Interviewer: The target is a MoaD/ThiS family protein from Nitrososphaerota, possibly one domain of it, and the binder is a nanobody.
Target sequence: MITLKLLGSIKKYCGKESIIVHEKEIMISSIFSILYQNMSNSKHIDTENLLILINGVDLSISGNGKKIKSGDIVTIANLVHGG
Starting nanobody sequence: EVQLVESGGGLVQPGGSLRLSCTASGMDLDPLLMGWYRQAPGNQRELAATIDAEGTTNYADSVKGRFTISRDKNTVYLQMNSLKPEDTAVYYCHLIDFYSASRVRSYWGQGTQVTVSS

Backbone model:
């Protein structure tokens, strides 16, 4: 299973700290469809300052076109820090 | 650098159909998500439909069964059937993609007017 760990406003939009994905593998693009399925259809996702990490590392280090596999923890966080 | 060019809006009678299209230029990658939002005068912009790079779709309840979103690489389409006066709005193309390594951003088109009136 894959764990989506939700931080900041994403956690508030979905009303939970994590989403468990019961798949062996998903594409990173599927994350946004999963998020929309877990929040109101009348709102858009605030993506102006989102960070996506796979097992705590930046995607630029882990490569392009990244697949997410069972056992992975994906962190989705806002970069905007409240003052 | 990223530009979204919308087309297909116009005036149509109730029960009619329109097909919106939007092409993203200035990008080398498939966007993570593409979609359409709409905004009627005096209202907030609201989601109509989305489609991800895998083909998974999501629709607002108000358009389910009437609107169909589809995608061919960097071009997204919205087929709007059985149009109603309440569908009158400016329709905005929207996409989400990486603008740097692990950071994503929304991009918006300028909007295309859809008017459903007898």
């Amino acid at each position: 299973m894959i764990t989506l760990k939700l931080l900041g406003s994403i956690k508030k939009y979905c009303g939970k700290e994590s989403i468990i994905v019961h798949e062996k593998e998903i594409m990173i693009s599927s994350i946004f469809s999963i998020l929309y399925q877990n929040m109101s259809n009348s709102k858009h996702i605030d993506t102006e300052n989102l960070l996506i990490l796979i097992n705590g590392v930046d995607l630029s280090i882990s490569g392009n076109g990244k697949k997410i596999k069972s056992g992975d923890i994906v962190t989705i966080a806002n970069l905007v820090h409240g003052g | 650098e990223v530009q979204l060019v919308e087309s297909g809006g116009g005036l149509v009678q109730p029960g009619g159909s329109l097909r919106l299209s939007c092409t993203a230029s200035g990008m080398d990658l498939d966007p993570l998500l593409m979609g359409w939002y709409r905004q009627a005068p005096g209202n907030q912009r609201e989601l109509a439909a989305t489609i991800d790079a895998e083909g998974t779709t999501n629709y607002a309840d108000s358009v389910k069964g009437r609107f169909t979103i589809s995608r061919d690489k960097n071009t997204v389409y919205l087929q709007m059937n059985s149009l109603k006066p309440e569908d009158t709005a400016v329709y905005y193309c929207h996409l989400i993609d990486f603008y740097s390594a692990s950071r994503v951003r929304s991009y918006w088109g300028q909007g295309t007017q859809v008017t459903v009136s007898s």

Designer: The structures are computed models, and whether a mutation helps or hurts binding is read from those models, not measured.

Interviewer: Round one is F98Y + Y99L, in the binder's third CDR loop. How does this binder compare with the parent in predicted binding?

Designer: In the parent, F98 packs against the target's L59, and Y99 sits near the target's N49 without much contact. The double mutant is predicted to bind worse, so the parent stays. The model gives no dependable contacts for either new side chain. Y98 adds a polar hydroxyl beside a greasy residue, while L99 loses one near a polar residue. Either could plausibly hurt, and the pair can't be separated.

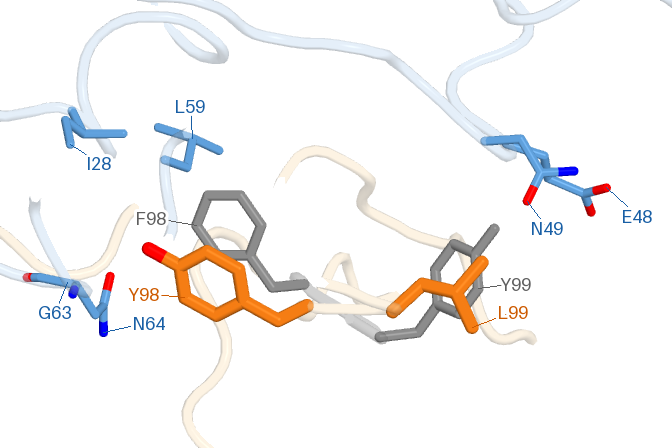
F98Y + Y99L near the target's I28, E48, N49, L59, G63 and N64, with the old side chains gray, the new ones orange and the target blue. Each close-up shows one of several predicted models, with close polar atoms joined by dashes; a bond that most other predictions lack is treated as absent in the text.

Interviewer: Next is N58V, in the second CDR loop. What is the expected affinity change?

Designer: N58 is a polar side chain that only grazes the target's Y36. The prediction is an increase in affinity, so N58V is carried forward into the new parent. V58 now packs on the target's S33, Y36 and Q37. The likely reason is that a compact, greasy side chain suits the face of Y36 better than an amide does.

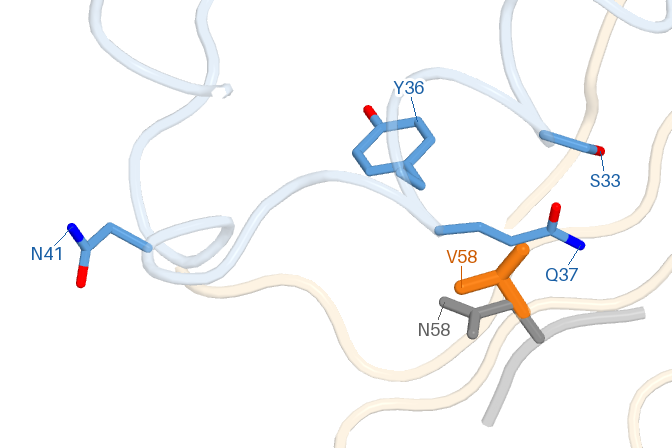
N58V beside the target's S33, Y36, Q37 and N41.

Interviewer: Then L32E, in the first CDR loop. Does it improve predicted binding, or is it a liability?

Designer: L32 packs on the target's S29 and F32. Replacing it is predicted to be a severe liability, and the parent is kept. No reliable contacts can be read for E32. The probable trouble is a negative charge placed where a greasy side chain had been covering F32.

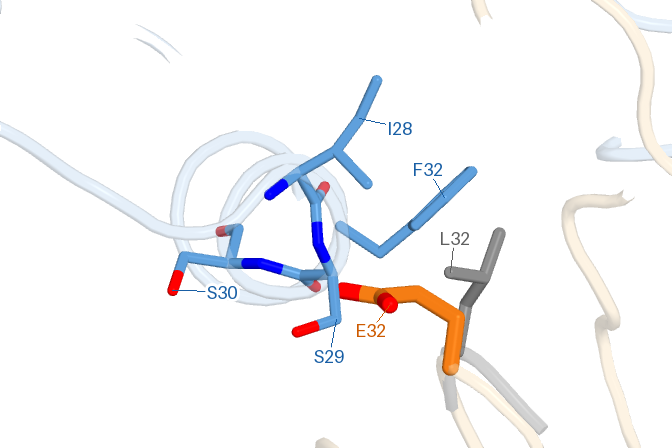
L32E laid onto the earlier design's pose, near the target's I28, S29, S30 and F32.

Interviewer: D52I, in the second CDR loop. How does it compare with the parent in predicted binding?

Designer: D52 hydrogen-bonds to the target's S33. The variant is predicted to bind comparably, so the parent doesn't change. I52 loses that bond but packs on S29, F32 and S33. Elsewhere, the binder's D30 gains a hydrogen bond to the target's N64, while V58 loses its packing on S33 and Q37. It looks like a trade: greasy contact for a polar bond, with no net gain.

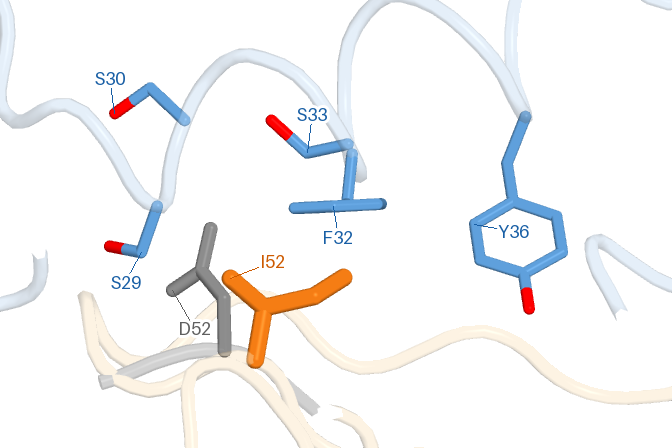
D52I near the target's S29, S30, F32, S33 and Y36.

Interviewer: D30P, in the first CDR loop. What affinity change is expected?

Designer: D30 forms a salt bridge with the target's K66, so there is something to lose. Even so, an increase is predicted, and D30P joins the parent. The salt bridge goes, but P30's backbone hydrogen-bonds to the target's N64. In the third loop, F98 now also packs on G63, Y99 hydrogen-bonds to N49, and V104 packs on I52. Those added contacts may outweigh the lost charge pair.

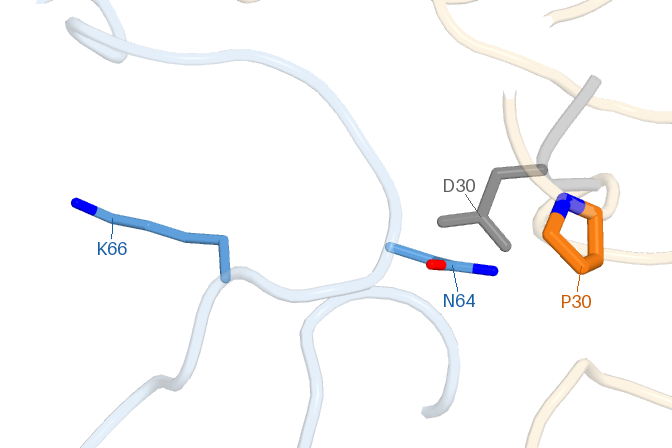
D30P beside the target's N64 and K66.

Interviewer: T56I, in the second CDR loop. An improvement in predicted binding, or a liability?

Designer: T56 packs on the target's S33 and also bonds to it through its backbone. The prediction is a serious liability, and the parent stands. Curiously, I56 keeps both contacts. The losses are elsewhere: Y99's hydrogen bond to N49, V104's packing on I52 and E46's packing on K43. The contacts at position 56 don't explain the drop; a bulkier, wholly greasy side chain may simply fit poorly here.

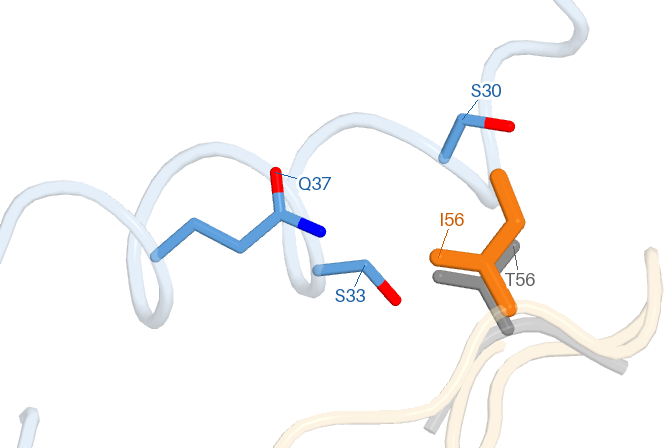
T56I near the target's S30, S33 and Q37.

Interviewer: P30H + D52S, which touches the first and second loops together. How does it compare with the parent?

Designer: P30 contributes its backbone hydrogen bond to the target's N64, and D52 its hydrogen bond to S33. The pair is predicted to bind far worse, so neither mutation is kept. H30 stays near N64 without the bond, and S52 sits near S29 and S33 without one either. Two polar anchors disappear together, which probably matters, but the round can't say which counts more.

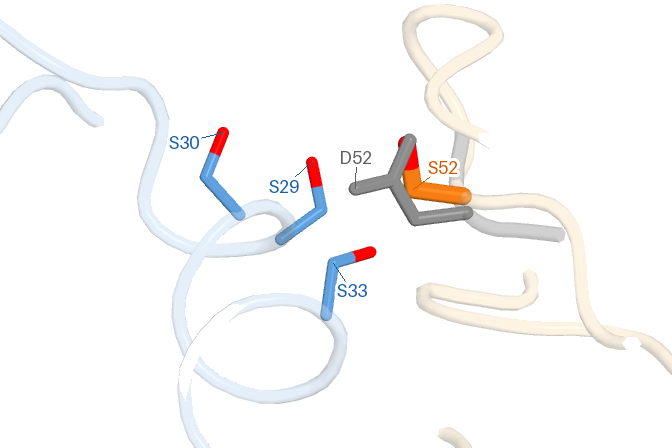
D52S, one of this round's two mutations, near the target's S29, S30 and S33.

Interviewer: V58F + S102T, in the second and third loops. What is the expected affinity change?

Designer: V58 packs on the target's S33, Y36 and Q37. S102 pairs backbone to backbone with I52, its side chain hydrogen-bonds to the backbones of I52 and L59, and it packs on D58. A large decrease is predicted, and the parent remains. F58 keeps Y36 and Q37 but loses S33. T102 keeps only the packing on D58. Extra bulk at one or both positions may be to blame; the pair hides which.

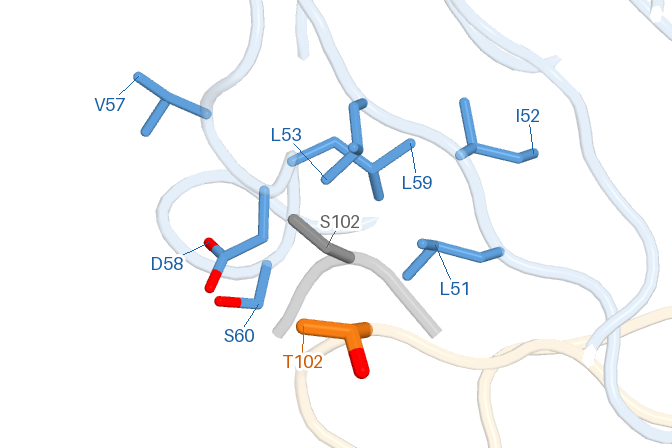
S102T, one of this round's two mutations, near the target's L51, I52, L53, V57, D58, L59 and S60.

Interviewer: R105K, in the third loop, keeps the positive charge. Does it help predicted binding, or is it a liability?

Designer: R105 lies near the target's T47, E48, N49 and G83 without firm contact. The change is predicted to be a liability, so the parent keeps its arginine. K105 is still near the first three but no longer reaches G83, and neighboring S106 loses its backbone pairing with T47 and E48. Since the charge is unchanged, arginine's larger head group may be what matters.

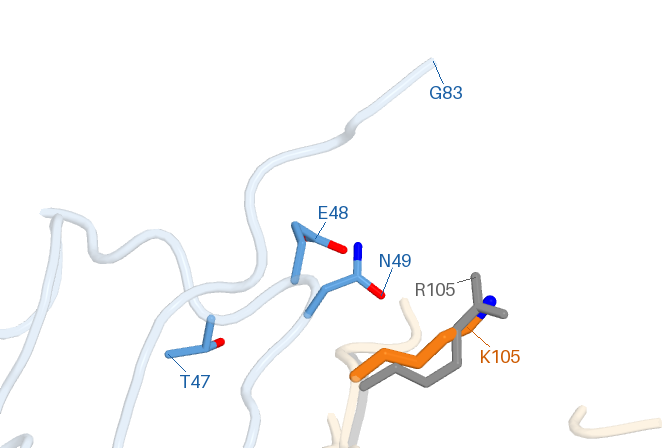
R105K near the target's T47, E48, N49 and G83.

Interviewer: L33A + H94F: one residue shrinks in the first loop, and another turns greasy at the start of the third. How does the pair compare with the parent?

Designer: L33 packs on the target's F32 and Y36, while H94 is only close to Y36 and T47. The pair is predicted to bind better, and both mutations enter the parent. A33 and F94 themselves make only light contact, with F32 and Y36 respectively. Nearby, the binder's Y37 gains a hydrogen bond to the backbone of I45, and L47 packs on M39. V104 loses its packing on L50. Perhaps the smaller residue at 33 makes room for the larger one at 94, but this round can't divide the credit.

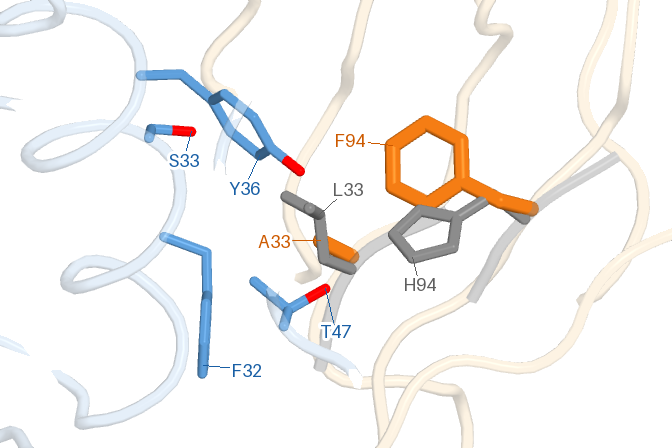
L33A + H94F near the target's F32, S33, Y36 and T47.

Interviewer: R103P, in the third loop. What affinity change is expected?

Designer: R103 packs on the target's L79, and its neighbors S102 and V104 both pair with the target through their backbones. The expected change is a large decrease, and the parent is unchanged. No trustworthy contacts emerge for P103. Proline restricts the backbone, so it may disturb the pairing on either side.

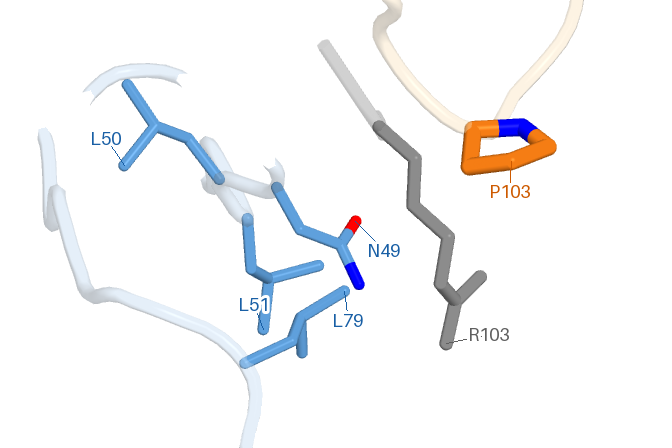
R103P laid onto the earlier design's pose, near the target's N49, L50, L51 and L79.

Interviewer: V104P, one residue along. Improvement or liability?

Designer: V104 packs on the target's F32 and I52 and pairs backbone to backbone with L50. Proline is predicted to be a major liability here, so V104 stays in the parent. The new residue's contacts can't be read with any certainty. Proline has no backbone N–H and bends poorly to a strand-like pairing, which is the likely problem.

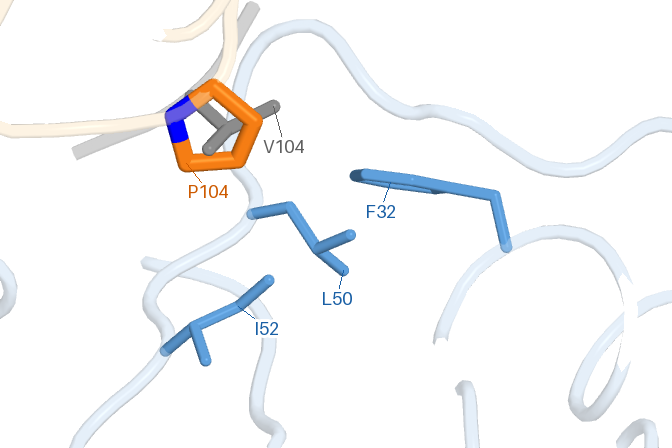
V104P near the target's F32, L50 and I52.

Interviewer: F94W + S106A, both in the third loop. How does this one compare with the parent in predicted binding?

Designer: F94 lies close to the target's Y36. S106 hydrogen-bonds to T47 through both backbone and side chain, and packs on E48. The double mutant is predicted to bind far worse, and the parent holds. W94 does pack on Y36, but A106 keeps only E48. The binder's Y37 also loses its contacts with H44 and I45, and E46 its salt bridge with K43. Losing the serine's hydroxyl is a plausible cause, though tryptophan's bulk could share the blame.

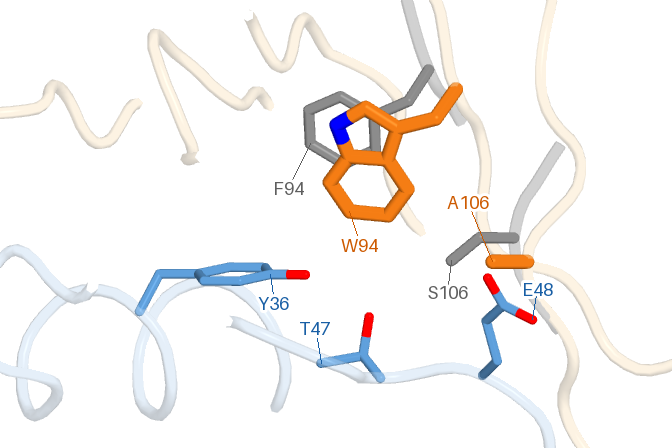
F94W + S106A near the target's Y36, T47 and E48.

Interviewer: T57V, in the second loop. What change in affinity is expected?

Designer: T57 is merely near the target's Q37. None to speak of is predicted, so the parent is left alone. V57 makes no lasting contact with the target. A side chain at the rim, of similar size before and after, has little to gain or lose.

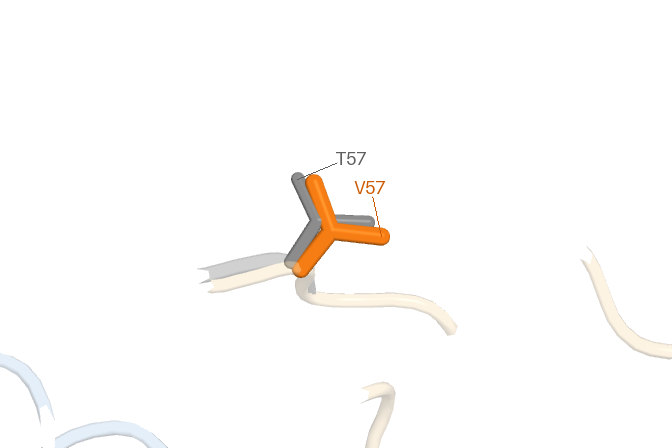
T57V, where no target residue is close enough to be drawn.

Interviewer: R103I puts a greasy residue where the arginine packs on the target's L79. Does that improve predicted binding, or is it a liability?

Designer: It's predicted to be a heavy liability, and R103 remains in the parent. I103 still packs on L79 and adds N49, so the local contacts don't account for the result. Farther off, Y37 loses H44 and I45, and E46 loses its salt bridge with K43. Arginine's length or charge may matter in a way the contacts don't show.

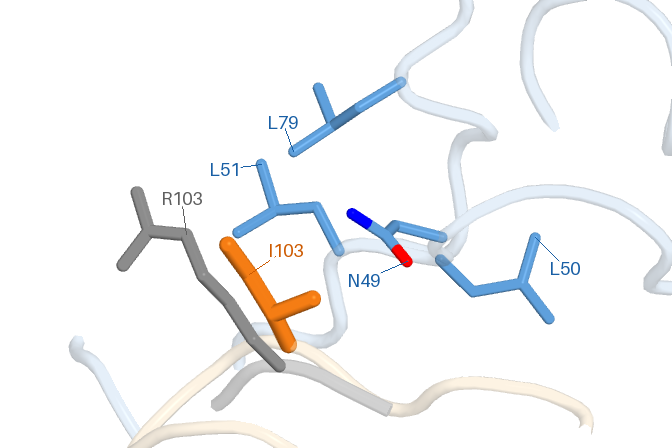
R103I near the target's N49, L50, L51 and L79.

Interviewer: F94V, with F94 again close to the target's Y36. How does it compare with the parent?

Designer: It's predicted to bind worse, so the phenylalanine stays. V94 has no steady contact with the target, although the binder's I96 now packs on Y36. Valine is smaller and not aromatic, and probably fills the space less well.

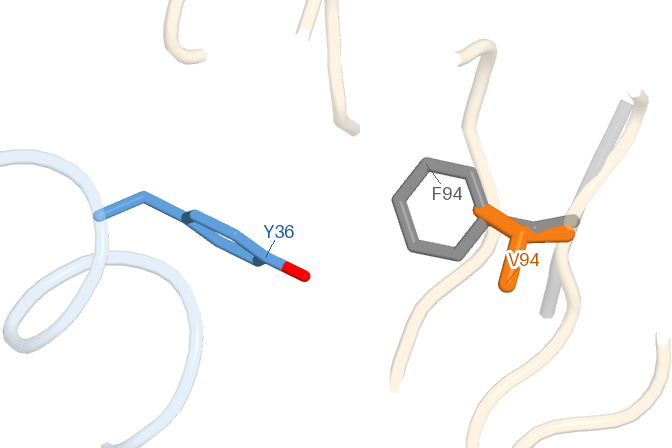
F94V beside the target's Y36.

Interviewer: P30T + S102Y. What is the expected affinity change?

Designer: P30 holds the target's N64 through its backbone, and S102 has its hydrogen bonds to I52 and L59 plus packing on D58. The prediction is a large decrease, and the parent survives intact. T30 makes no steady contact. Y102 keeps the backbone pairing with I52 and packs on L51 and D58, but loses the side-chain bonds. Tyrosine is probably too large for a spot serine fits, though the loss at position 30 may contribute.

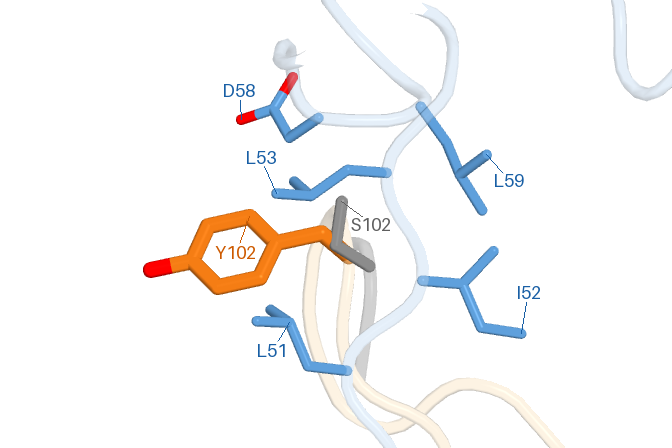
S102Y, one of this round's two mutations, near the target's L51, I52, L53, D58 and L59.

Interviewer: F94I, a larger aliphatic than valine at the position facing Y36. Improvement or liability?

Designer: A liability, by prediction, and F94 is retained. I94 sits near the target's T47 instead of Y36, and I96 again picks up packing on Y36. As with valine, the missing aromatic ring is the likeliest reason.

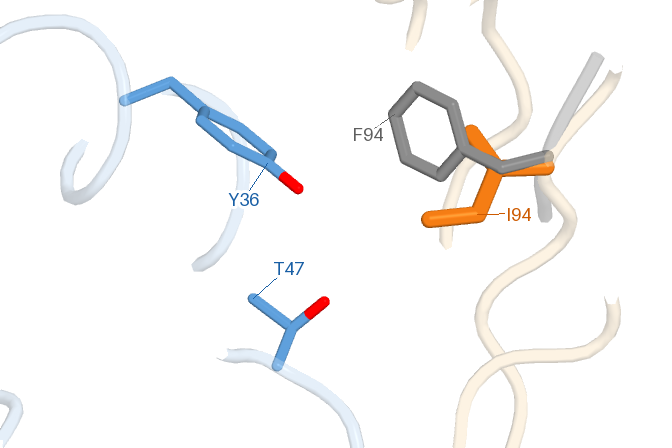
F94I near the target's Y36 and T47.

Interviewer: V58N + S102T. V58 packs on S33, Y36 and Q37, and S102 bonds to I52 and L59. How does the pair compare with the parent?

Designer: It's predicted to bind far worse, so the parent stands. Neither new residue has contacts that can be trusted. N58 brings back the amide that valine had replaced, and T102 adds bulk to the serine's place; both probably hurt, in unknown shares.

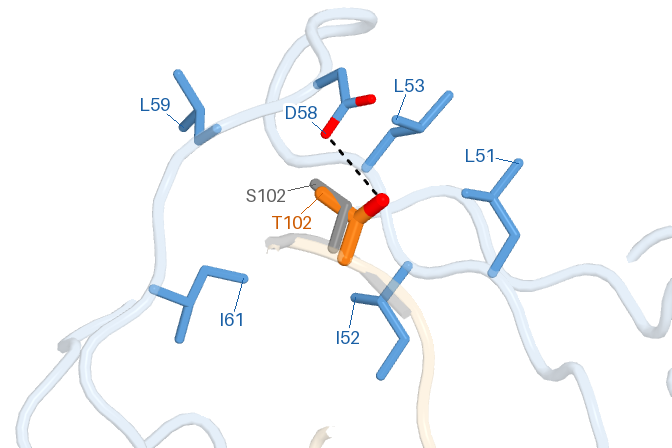
S102T, one of this round's two mutations, near the target's L51, I52, L53, D58, L59 and I61.

Interviewer: Which design is the overall best?

Designer: The parent from the L33A + H94F round, which also carries N58V and D30P. It is predicted to bind far better than the starting nanobody, though its modelled interface deserves only moderate confidence.
Final nanobody sequence: EVQLVESGGGLVQPGGSLRLSCTASGMDLPPLAMGWYRQAPGNQRELAATIDAEGTTVYADSVKGRFTISRDKNTVYLQMNSLKPEDTAVYYCFLIDFYSASRVRSYWGQGTQVTVSS

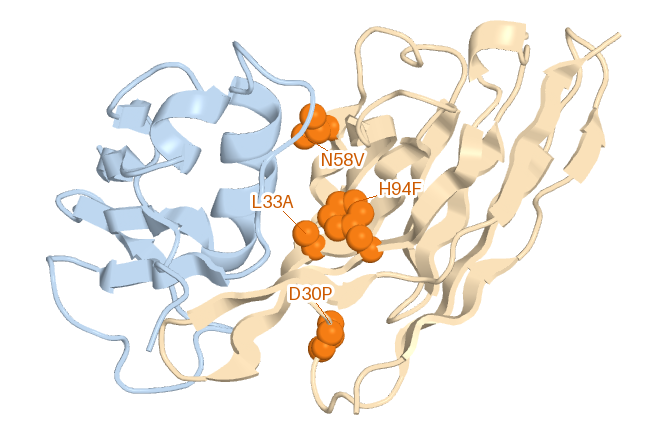
The whole final complex, with the target pale blue, the binder pale orange, and the side chains that differ from the start shown as orange spheres.

Interviewer: What does this target want from a binder?

Designer: The predictions favor greasy side chains over the target's F32 and Y36: leucine at 32, and valine at 58 rather than asparagine. At 94, phenylalanine is favored over valine or isoleucine; tryptophan was tried only alongside S106A. Alanine at 33 is favored only as part of a pair with F94.

The third loop runs along the target's edge from T47 to I52, and its backbone pairing seems worth protecting. Avoid proline at 103 and 104. Keep a small serine at 102, since every round that replaced it fell sharply, though always with a second mutation. Serine at 106 looks useful for its bonds to T47, with the same caution. Keep arginine at 103 and 105: isoleucine fails at the first and lysine at the second.

In the first two loops, proline at 30 is favored over aspartate, and its backbone bond to N64 looks worth keeping. Threonine at 56 is favored over isoleucine. Position 52 accepts aspartate or isoleucine about equally, at least in the earlier parent, and position 57 hardly matters. So cover the greasy patch, keep the loop's pairing intact, and don't assume that more bulk or more contact means better predicted binding.